Q: What surface of the target does this antibody cover?

A: It covers a largely hydrophobic stretch of helices, plus an adjoining loop with aromatic and charged side chains, on the RNase III domain of Xylella fastidiosa ribonuclease 3. All structures and outcomes here are computed predictions, not measurements.

Q: The target sequence is: ASDYQQRIGYVFTDPSLLLQALRHRSAGTPHNERLEFLGDSVVNLLIAEALFQRWPRADEGALTRARSELVRETSLASIARTMQLGEQLILGPGELKSGGHRRDSILADAVEAVIAAIYLDAD

The starting antibody Fv is: VH: EVQLVQSGAEVKKPGASVKVSCKASGYTSGFYSMHWVRQAPGQGLEWIGGIITESGDTIYRRKFQGRVTMTADTSTSTVYMELSSLRSEDTAVYYCARYEIPSPAYWGQGTLVTVSS VL: DVQVTQSPSSLSASVGDRVTITCRSSQSVTLQFLYNFFSWYLHKPGKAPQLLIYEASKRASGVPDRFSGSGSGTDFTLTISSLQPEDFATYYCMQDYKFPITFGQGTKVEIK

Predicted structure:
């Protein structure tokens, strides 16, 4: 747990936020779906701001296409794999048996949930 | 795999302009921009600017603003960099690079531009 | 602009040596844990620059295991675990968190 906080570069004041972010609904409550909802917006904001600053005169269409590449499921799942997030997930037995810890959708959702957890903890 | 092929070497006099081309071939997908980087003799790599080929939007490093123009022809998958008011200090190898966030992964072979009187 | 300071400017090493090159950016080039906008290139005279490491730590396709990258925020390291004769080159780090894209000044690696 503390090793993993160093890998994500943030040490939680309230560690229960990180635990919630790592819990898939298959493993009971509190699960990460509300954090995922919030995290989707936070990830989009961070990426949009970075692109906005890089291309100050680029049209909105170009910025939107670039953002889509960086925030899509496969990109977020790749980030999760680099962070070894799959090994940290709390999954129900059936979901784990079916390979949920390697599934792009579950990994991408967890990235968003962790971002939301950081956002809430640092507020 | 994307390949970038640049136009041949150029010899120019001070005050002239040069236009270097960079043609992309091979599989292309997703969002990308094309960037130009140069290396003068004995010097490191220096970014000149970039262009979003589909929209034509450009960004130039401040020291080149007013002397550089980048354009794209999407029908031929070619981008161009034109540098005007050449000086001896502009002698360098000029590279194009395809930037696919988060890095420039594909580079052209380079074009030597020599500016001498 | 984001300044990138690279050290050393040159080094001499023998085949088999472990080589470490460092770069420091004047501001963070890391977007939380999502992206590190930091890369390493190998450059030989007469050749195009070759991407070695992207996202601070990911090896580009075809790059041997002896090359590794680490770091985040402002401090980044390229390590060559066992130097080979073909590794004689100049190495550049690069940030692309913000434009202008900026490079370190380069590290020339010479084989003793």
């Amino acid at each position: 747990a503390s090793d993993y906080q160093q890998r994500i570069g943030y040490v939680f004041t309230d560690p229960s936020l990180l635990l919630q972010a790592l819990r898939h609904r298959s493993a009971g409550t509190p699960h990460n779906e509300r954090l995922e909802f919030l995290g989707d917006s936070v990830v989009n904001l961070l990426i949009a701001e970075a692109l906005f600053q890089r291309w100050p005169r680029a049209d909105e269409g170009a910025l939107t296409r670039a953002r889509s590449e960086l925030v899509r499921e496969t990109s977020l799942a790749s980030i999760a794999r680099t962070m070894q997030l799959g090994e940290q997930l709390i999954l129900g037995p059936g979901e784990l048996k079916s390979g949920g810890h390697r599934r792009d959708s579950i990994l991408a959702d967890a990235v968003e949930a962790v971002i939301a957890a950081i956002y809430l903890d640092a507020d | 795999e994307v390949q970038l092929v640049q136009s041949g070497a150029e010899v120019k006099k001070p005050g002239a302009s040069v236009k270097v081309s960079c043609k992309a071939s091979g599989y292309t997908s997703g969002f990308y921009s094309m960037h130009w980087v140069r290396q003068a003799p004995g010097q490191g790599l220096e970014w000149i600017g970039g262009i979003i080929t589909e929209s034509g939007d450009t960004i130039y490093r401040r020291k080149f603003q007013g002397r550089v123009t980048m354009t794209a022809d999407t029908s031929t998958s070619t981008v161009y960099m034109e540098l005007s008011s050449l000086r001896s200090e502009d002698t360098a190898v000029y590279y194009c690079a395809r930037y696919e966030i988060p890095s420039p992964a594909y580079w052209g072979q380079g074009t030597l531009v020599t500016v001498s009187s | 602009d984001v300044q990138v300071t690279q050290s050393p400017s040159s080094l001499s090493a023998s085949v088999g040596d472990r080589v470490t090159i460092t770069c420091r950016s004047s501001q963070s080039v890391t977007l939380q844990f999502l992206y590190n906008f930091f890369s390493w290139y190998l450059h030989k005279p007469g050749k195009a620059p070759q991407l070695l490491i992207y996202e601070a730590s990911k090896r580009a396709s075809g790059v041997p295991d002896r090359f590794s990258g680490s770091g985040s925020g402002t401090d980044f390291t390229l390590t060559i675990s066992s130097l080979q004769p073909e590794d004689f080159a100049t190495y550049y780090c690069m940030q692309d968190y913000k434009f202008p894209i900026t490079f370190g000044q380069g590290t020339k690696v010479e084989i003793k």

How do I tell their residues apart?

A: Binder residues carry HC for heavy chain or LC for light chain, and all others are the target's. Numbering is sequential along each chain.

Q: The first trial is LC Phe33Tyr/Tyr35Leu/Lys58Tyr. LC Phe33 sits in a hydrophobic pocket including Ile8, Ile79 and Ile118. LC Tyr35 touches Ile47, Leu70 and Ile79 and hydrogen-bonds to the Leu70 backbone, while LC Lys58 rests on Thr82. Beneficial, detrimental or neutral?

A: Strongly detrimental in the prediction, with no reliable pose. Burying a hydroxyl or losing that hydrogen bond could be responsible.

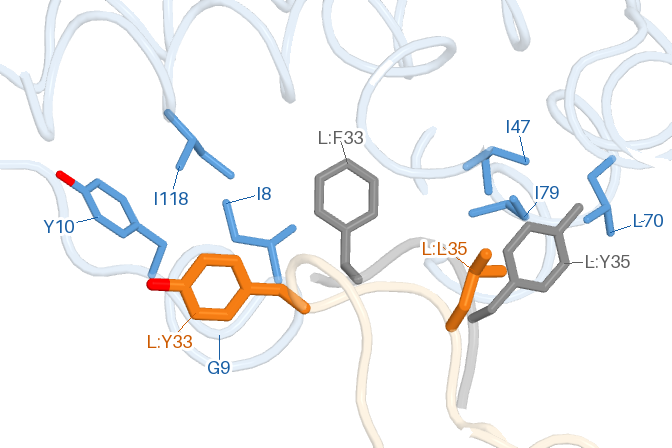
LC Phe33Tyr/Tyr35Leu overlaid on the earlier pose near Ile8, Leu70 and Ile79, with old side chains gray, new ones orange and target residues blue. Dashes in these pictures mark polar contacts in a single prediction; the description keeps to bonds found in a majority of the models.

Q: Say we engineer in HC Glu54His/Ile101Val and LC Leu31Val. HC Glu54 forms a salt bridge with Arg65, HC Ile101 touches Leu70, and LC Leu31 meets Leu46 and Ile47. Gain, loss or no real change?

A: A large predicted loss, leaving the placement uncertain. Removing a charge pair while shortening two hydrophobic side chains may cost too much.

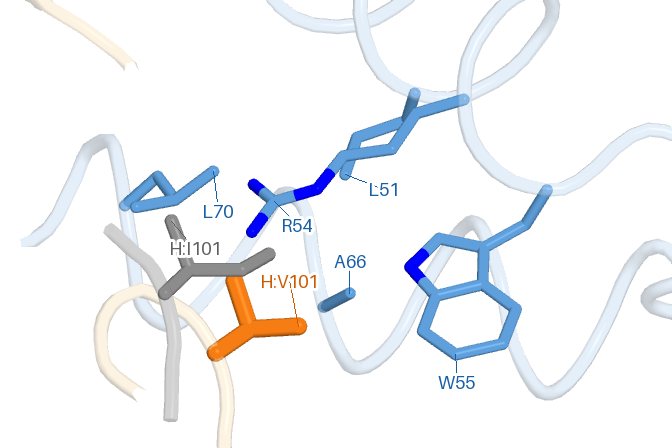
HC Ile101Val near Trp55, Ala66 and Leu70.

Q: HC Phe31Thr/Ser33Ile with LC Leu34Val changes HC Phe31, over Ala62 and Ala66; HC Ser33, against Trp55; and LC Leu34, among Val43, Ile79 and Ile115. How does it bind compared with the running best?

A: It is expected to bind far more weakly, and no dependable pose emerges. Thinner helix packing or crowding at Trp55 might contribute.

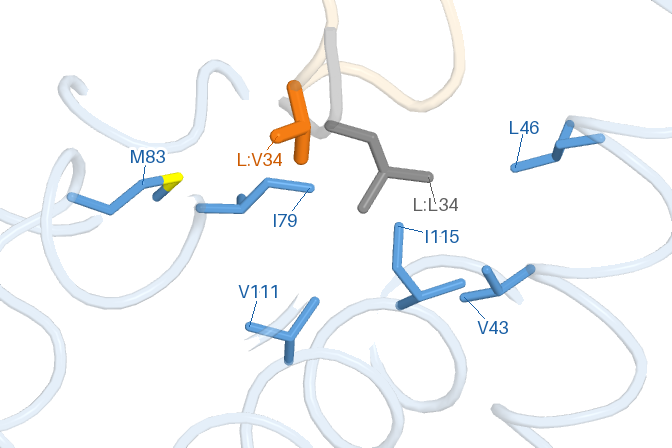
LC Leu34Val overlaid on the earlier pose near Val43, Ile79 and Ile115.

Q: Take HC Gly30Lys/Tyr99Trp with LC Phe37Tyr. HC Gly30 grazes Arg65 and Glu69, HC Tyr99 hydrogen-bonds to Arg54, and LC Phe37 lies against that arginine. Stronger or weaker?

A: Much weaker, as modelled, with uncertain geometry. Altering two rings beside Arg54 may spoil its fit.

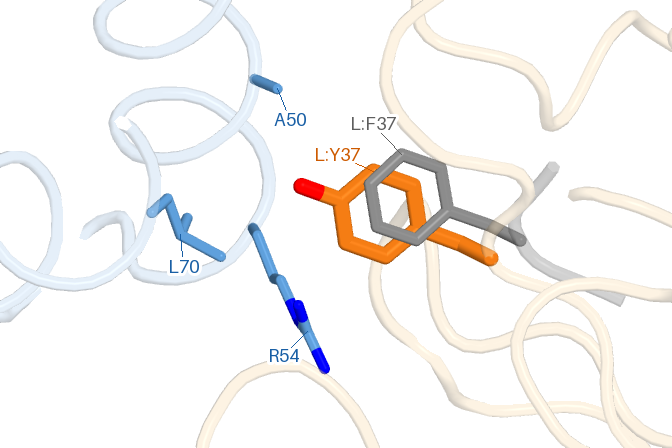
LC Phe37Tyr near Ala50, Arg54 and Leu70.

Q: HC Phe31Met alone replaces the ring over Ala62 and Ala66. Beneficial, detrimental or neutral?

A: Predicted to be strongly detrimental. Methionine reaches both alanines, but HC Ile52 loses Ala62 and HC Asp57 loses its hydrogen bond to the Asp59 backbone. New contacts elsewhere do not compensate. A flat, rigid ring probably covers these small residues better than a flexible chain.

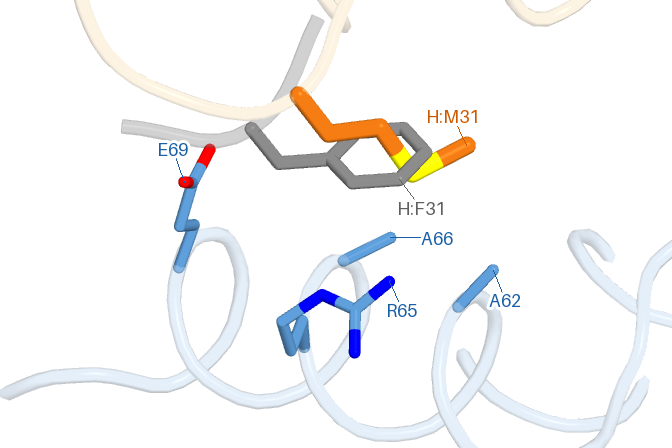
HC Phe31Met near Ala62, Arg65, Ala66 and Glu69.

Q: Suppose we introduce HC Ser55Asp/Pro102Val and LC Gln32Leu. HC Ser55 skims Asp59 and Ala62, HC Pro102 has no consistent partner, and LC Gln32 touches Ile115. Gain, loss or no real change?

A: No real change is predicted, so these are dropped. HC Asp55 hydrogen-bonds to the Asp59 backbone but approaches its negative charge, while HC Asp57 gives up both interactions. HC Val102 brushes Leu70, and LC Leu32 retains Ile115. It looks like an even trade.

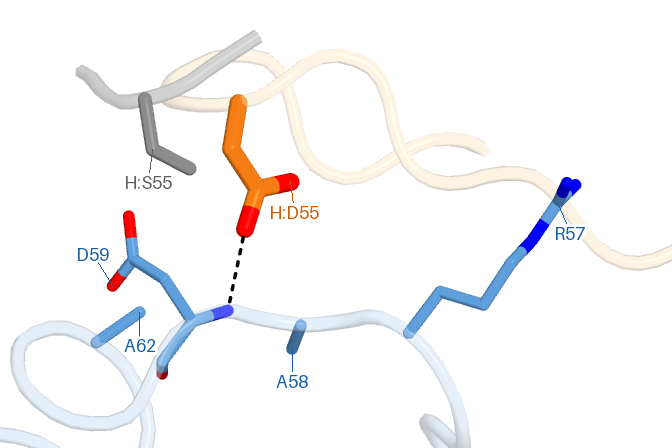
HC Ser55Asp near Arg57, Ala58, Asp59 and Ala62.

Q: How does HC Ser33Asp/Ile51Leu with LC Phe37Ile compare? HC Ser33 contacts Trp55, HC Ile51 only just reaches it, and LC Phe37 leans on Arg54.

A: Predicted binding is far weaker, without a trustworthy pose. A charge pressed against Trp55 and a missing ring beside Arg54 are both plausible causes.

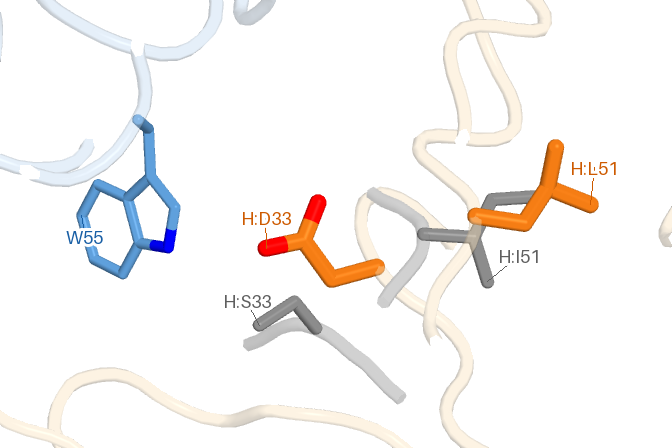
HC Ser33Asp/Ile51Leu beside Trp55.

Q: LC Phe37Trp alone enlarges that ring against Arg54. Stronger or weaker than the running best?

A: Stronger in the prediction, and it is carried forward. LC Trp37 contacts both Arg54 and Leu70. Arg54 also gains packing from HC Tyr99 and a salt bridge with LC Asp96, though it loses a hydrogen bond to the LC Tyr97 backbone. The broader ring seems to fill space that phenylalanine leaves open.

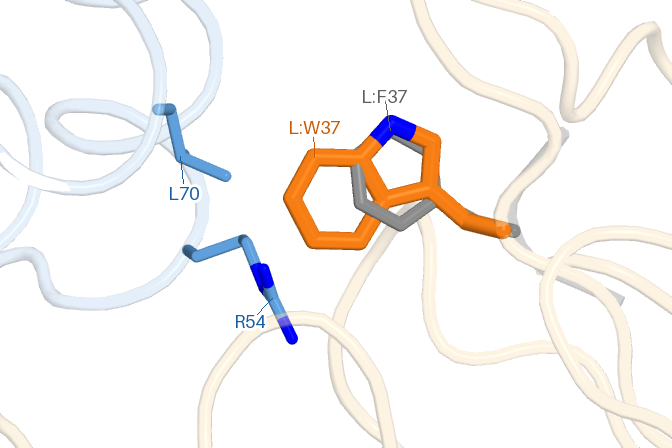
LC Phe37Trp beside Arg54 and Leu70.

Q: Now comes HC Asp57Ser with LC Tyr35Val/Ser57Asp. HC Asp57 touches Ala58 and bonds to the Asp59 backbone despite their like charges. LC Tyr35 contacts Ile47, Leu70 and Ile79, and LC Ser57 grazes Thr82. Beneficial, detrimental or neutral?

A: Strongly detrimental, as computed, with no convincing placement. Two hydrogen bonds to the target's backbone are at risk, which may explain it.

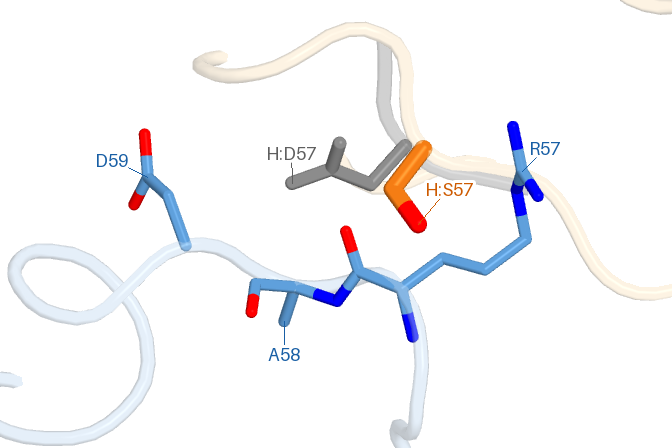
HC Asp57Ser near Arg57, Ala58 and Asp59.

Q: Say we add HC Glu54Asp and LC Leu31Ile/Lys98Arg. HC Glu54 pairs with Arg65, LC Leu31 touches Leu46 and Ile47, and LC Lys98 makes no lasting contact. Gain, loss or no real change?

A: A predicted gain, and all three join the running best. HC Asp54 keeps the salt bridge, LC Ile31 keeps both hydrophobic partners, and LC Arg98 lies against Gln53 and hydrogen-bonds to it. Adding a contact while preserving the others probably helps, though no substitution is isolated.

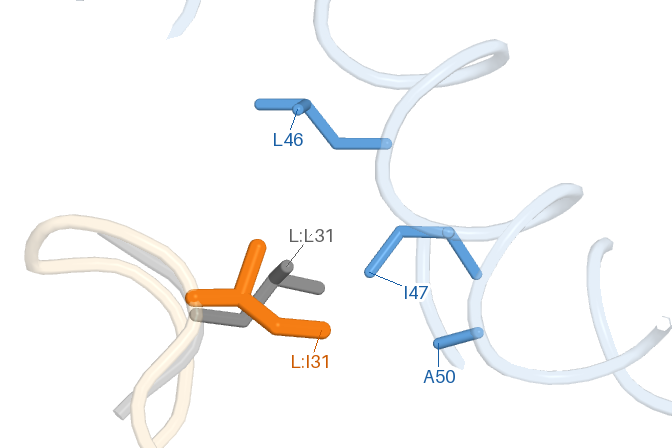
LC Leu31Ile near Leu46, Ile47 and Ala50.

Q: LC Phe99Trp enlarges a ring resting on Arg54 and Trp55. How does this variant bind?

A: About as well as the running best, by prediction, so it is not kept. LC Trp99 contacts Trp55 and makes a backbone-to-backbone hydrogen bond with Arg54. Trp55 gains HC Phe31 but loses HC Ser33 and HC Hi​s35, suggesting that packing is merely redistributed.

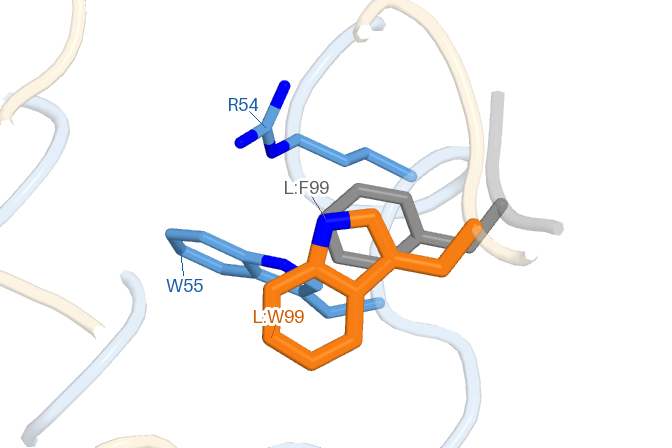
LC Phe99Trp beside Arg54 and Trp55.

Q: LC Tyr35Ile replaces the tyrosine that spans Ile47, Leu70 and Ile79 and bonds to the Leu70 backbone. Stronger or weaker?

A: Predicted to be much weaker. Isoleucine retains Ile47 and Leu70 but loses Ile79 and the hydrogen bond. This site apparently needs tyrosine's reach, its hydroxyl or both, consistent with the combined trials containing leucine or valine here.

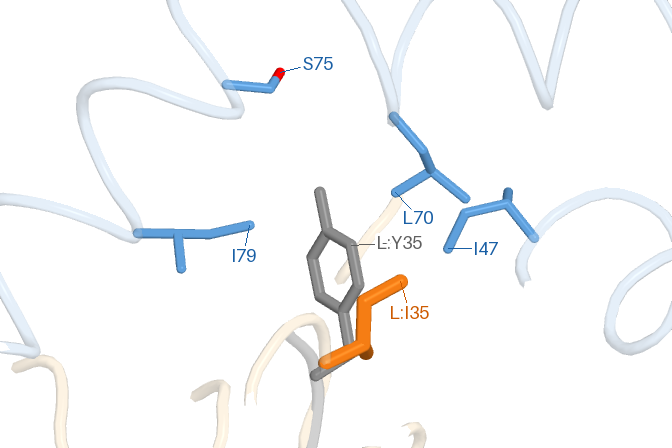
LC Tyr35Ile near Ile47, Leu70, Ser75 and Ile79.

Q: LC Tyr97Val changes a residue that only brushes Ala50 and Arg54. Beneficial, detrimental or neutral?

A: Detrimental in the prediction. Valine still grazes Arg54, and such faint contacts do not explain the decline.

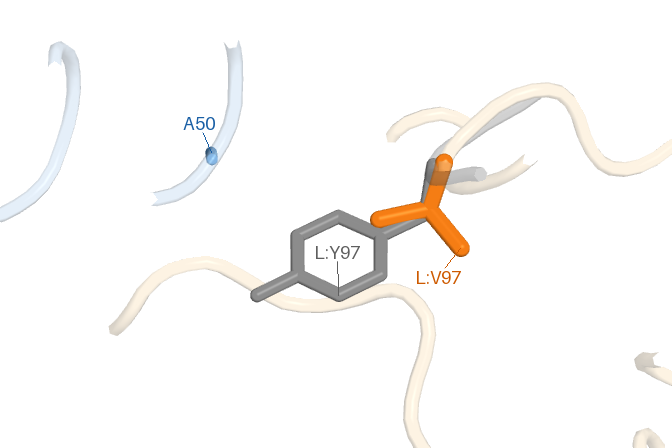
LC Tyr97Val near Ala50.

Q: Suppose we make LC Ile31Trp/Gln32Val/Phe99Val. LC Ile31 meets Leu46 and Ile47, LC Gln32 meets Ile115, and LC Phe99 covers Arg54 and Trp55. Gain, loss or no real change?

A: A large computed loss, with the pose unresolved. Tryptophan may crowd the helix, or LC Val99 may cover Trp55 poorly.

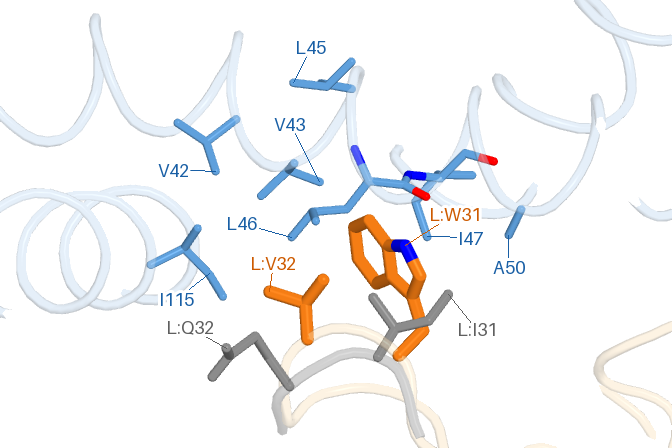
LC Ile31Trp/Gln32Val overlaid on the earlier pose near Leu46, Ile47 and Ile115.

Q: How does LC Leu34His/Trp37Tyr/Asp96Tyr compare? LC Leu34 nestles among Val43, Ile79 and Ile115, LC Trp37 spans Arg54 and Leu70, and LC Asp96 holds Arg54 through its backbone and charge.

A: It is expected to bind far more weakly and cannot be placed reliably. Polar histidine in a greasy site and the lost charge partner for Arg54 are likely liabilities.

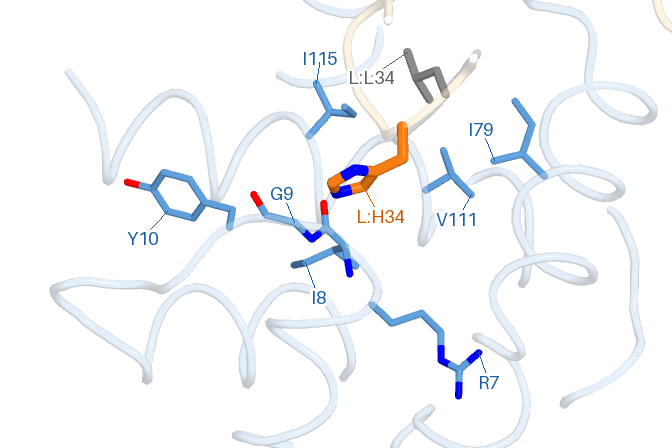
LC Leu34His overlaid on the earlier pose near Ile79, Val111 and Ile115.

Q: Take HC Ser33Val with LC Tyr97Glu/Phe99Ile. HC Ser33 touches Trp55, LC Tyr97 skims Ala50 and Arg54, and LC Phe99 covers Arg54 and Trp55. Stronger or weaker?

A: Weaker, as modelled. HC Val33 and LC Glu97 keep similar contacts, while LC Ile99 retains only Trp55. Losing either aromatic ring could matter.

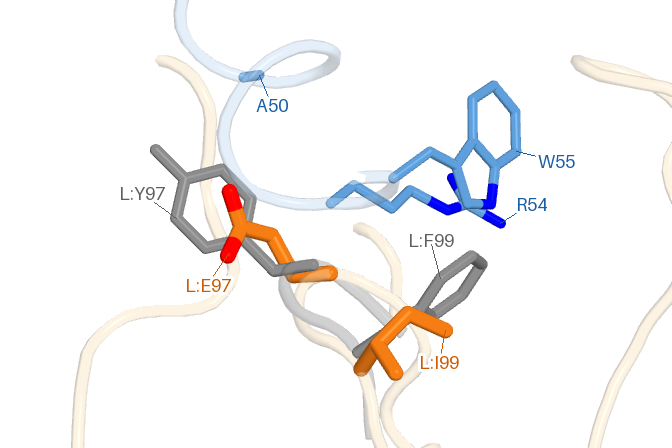
LC Tyr97Glu/Phe99Ile near Ala50, Arg54 and Trp55.

Q: Consider HC Gly30Arg/Tyr99Phe with LC Phe99Trp. HC Gly30 grazes Glu69, HC Tyr99 touches and hydrogen-bonds to Arg54, and LC Phe99 rests on Arg54 and Trp55. Beneficial, detrimental or neutral?

A: Predicted to be beneficial, and all three are kept. HC Arg30 forms a salt bridge with Glu69, HC Phe99 has no stable target contact, and LC Trp99 again meets Trp55 and bonds backbone to backbone with Arg54. Since LC Phe99Trp alone is neutral, the new charge pair is a plausible explanation, but the HC substitutions are never separated.

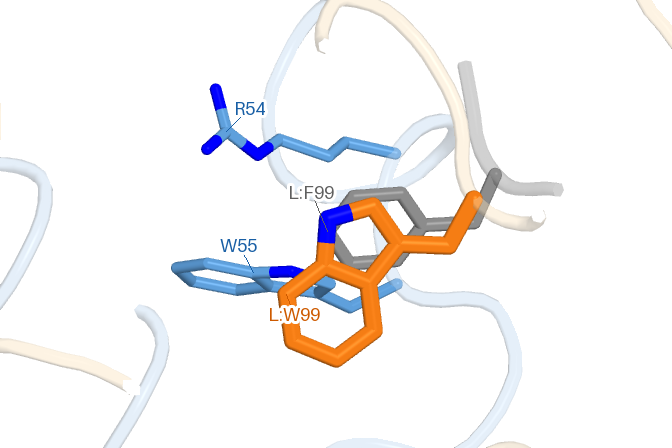
LC Phe99Trp beside Arg54 and Trp55.

Q: Which design is best overall?

A: The one combining HC Gly30Arg/Glu54Asp/Tyr99Phe with LC Leu31Ile/Phe37Trp/Lys98Arg/Phe99Trp. It is predicted to bind far better than the start, with a confidently modelled interface.

Its sequence is: VH: EVQLVQSGAEVKKPGASVKVSCKASGYTSRFYSMHWVRQAPGQGLEWIGGIITDSGDTIYRRKFQGRVTMTADTSTSTVYMELSSLRSEDTAVYYCARFEIPSPAYWGQGTLVTVSS VL: DVQVTQSPSSLSASVGDRVTITCRSSQSVTIQFLYNWFSWYLHKPGKAPQLLIYEASKRASGVPDRFSGSGSGTDFTLTISSLQPEDFATYYCMQDYRWPITFGQGTKVEIK

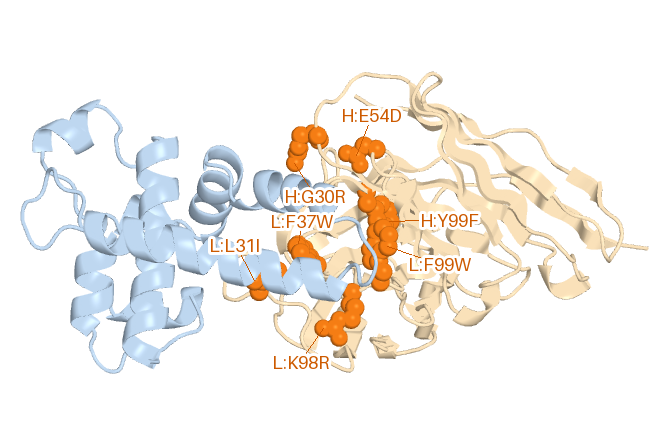
The final complex, with the target pale blue, the binder pale orange and substituted side chains as orange spheres.

Q: What does this target want from a binder?

A: The predictions favor a hydrophobic light-chain loop across the helices: LC Ile31 on Leu46 and Ile47, with LC Phe33 and LC Leu34 around Ile79 and Ile115. Single substitutions give the clearest support to three aromatics: LC Tyr35 bonding to the Leu70 backbone, LC Trp37 spanning Arg54 and Leu70, and HC Phe31 covering Ala62 and Ala66. Either phenylalanine or tryptophan at LC 99 suits Trp55.

Around that core, they favor complementary polar partners: HC Arg30 for Glu69, HC Asp54 for Arg65, LC Asp96 for Arg54 and LC Arg98 for Gln53, although these positions change only in combinations.

They argue against replacing the rings at HC 31, LC 35 or LC 97 with nonaromatic side chains. More tentatively, they disfavor polar groups at LC 33 and LC 34, great bulk at LC 31, and removing the acids that face Arg54 and Arg65.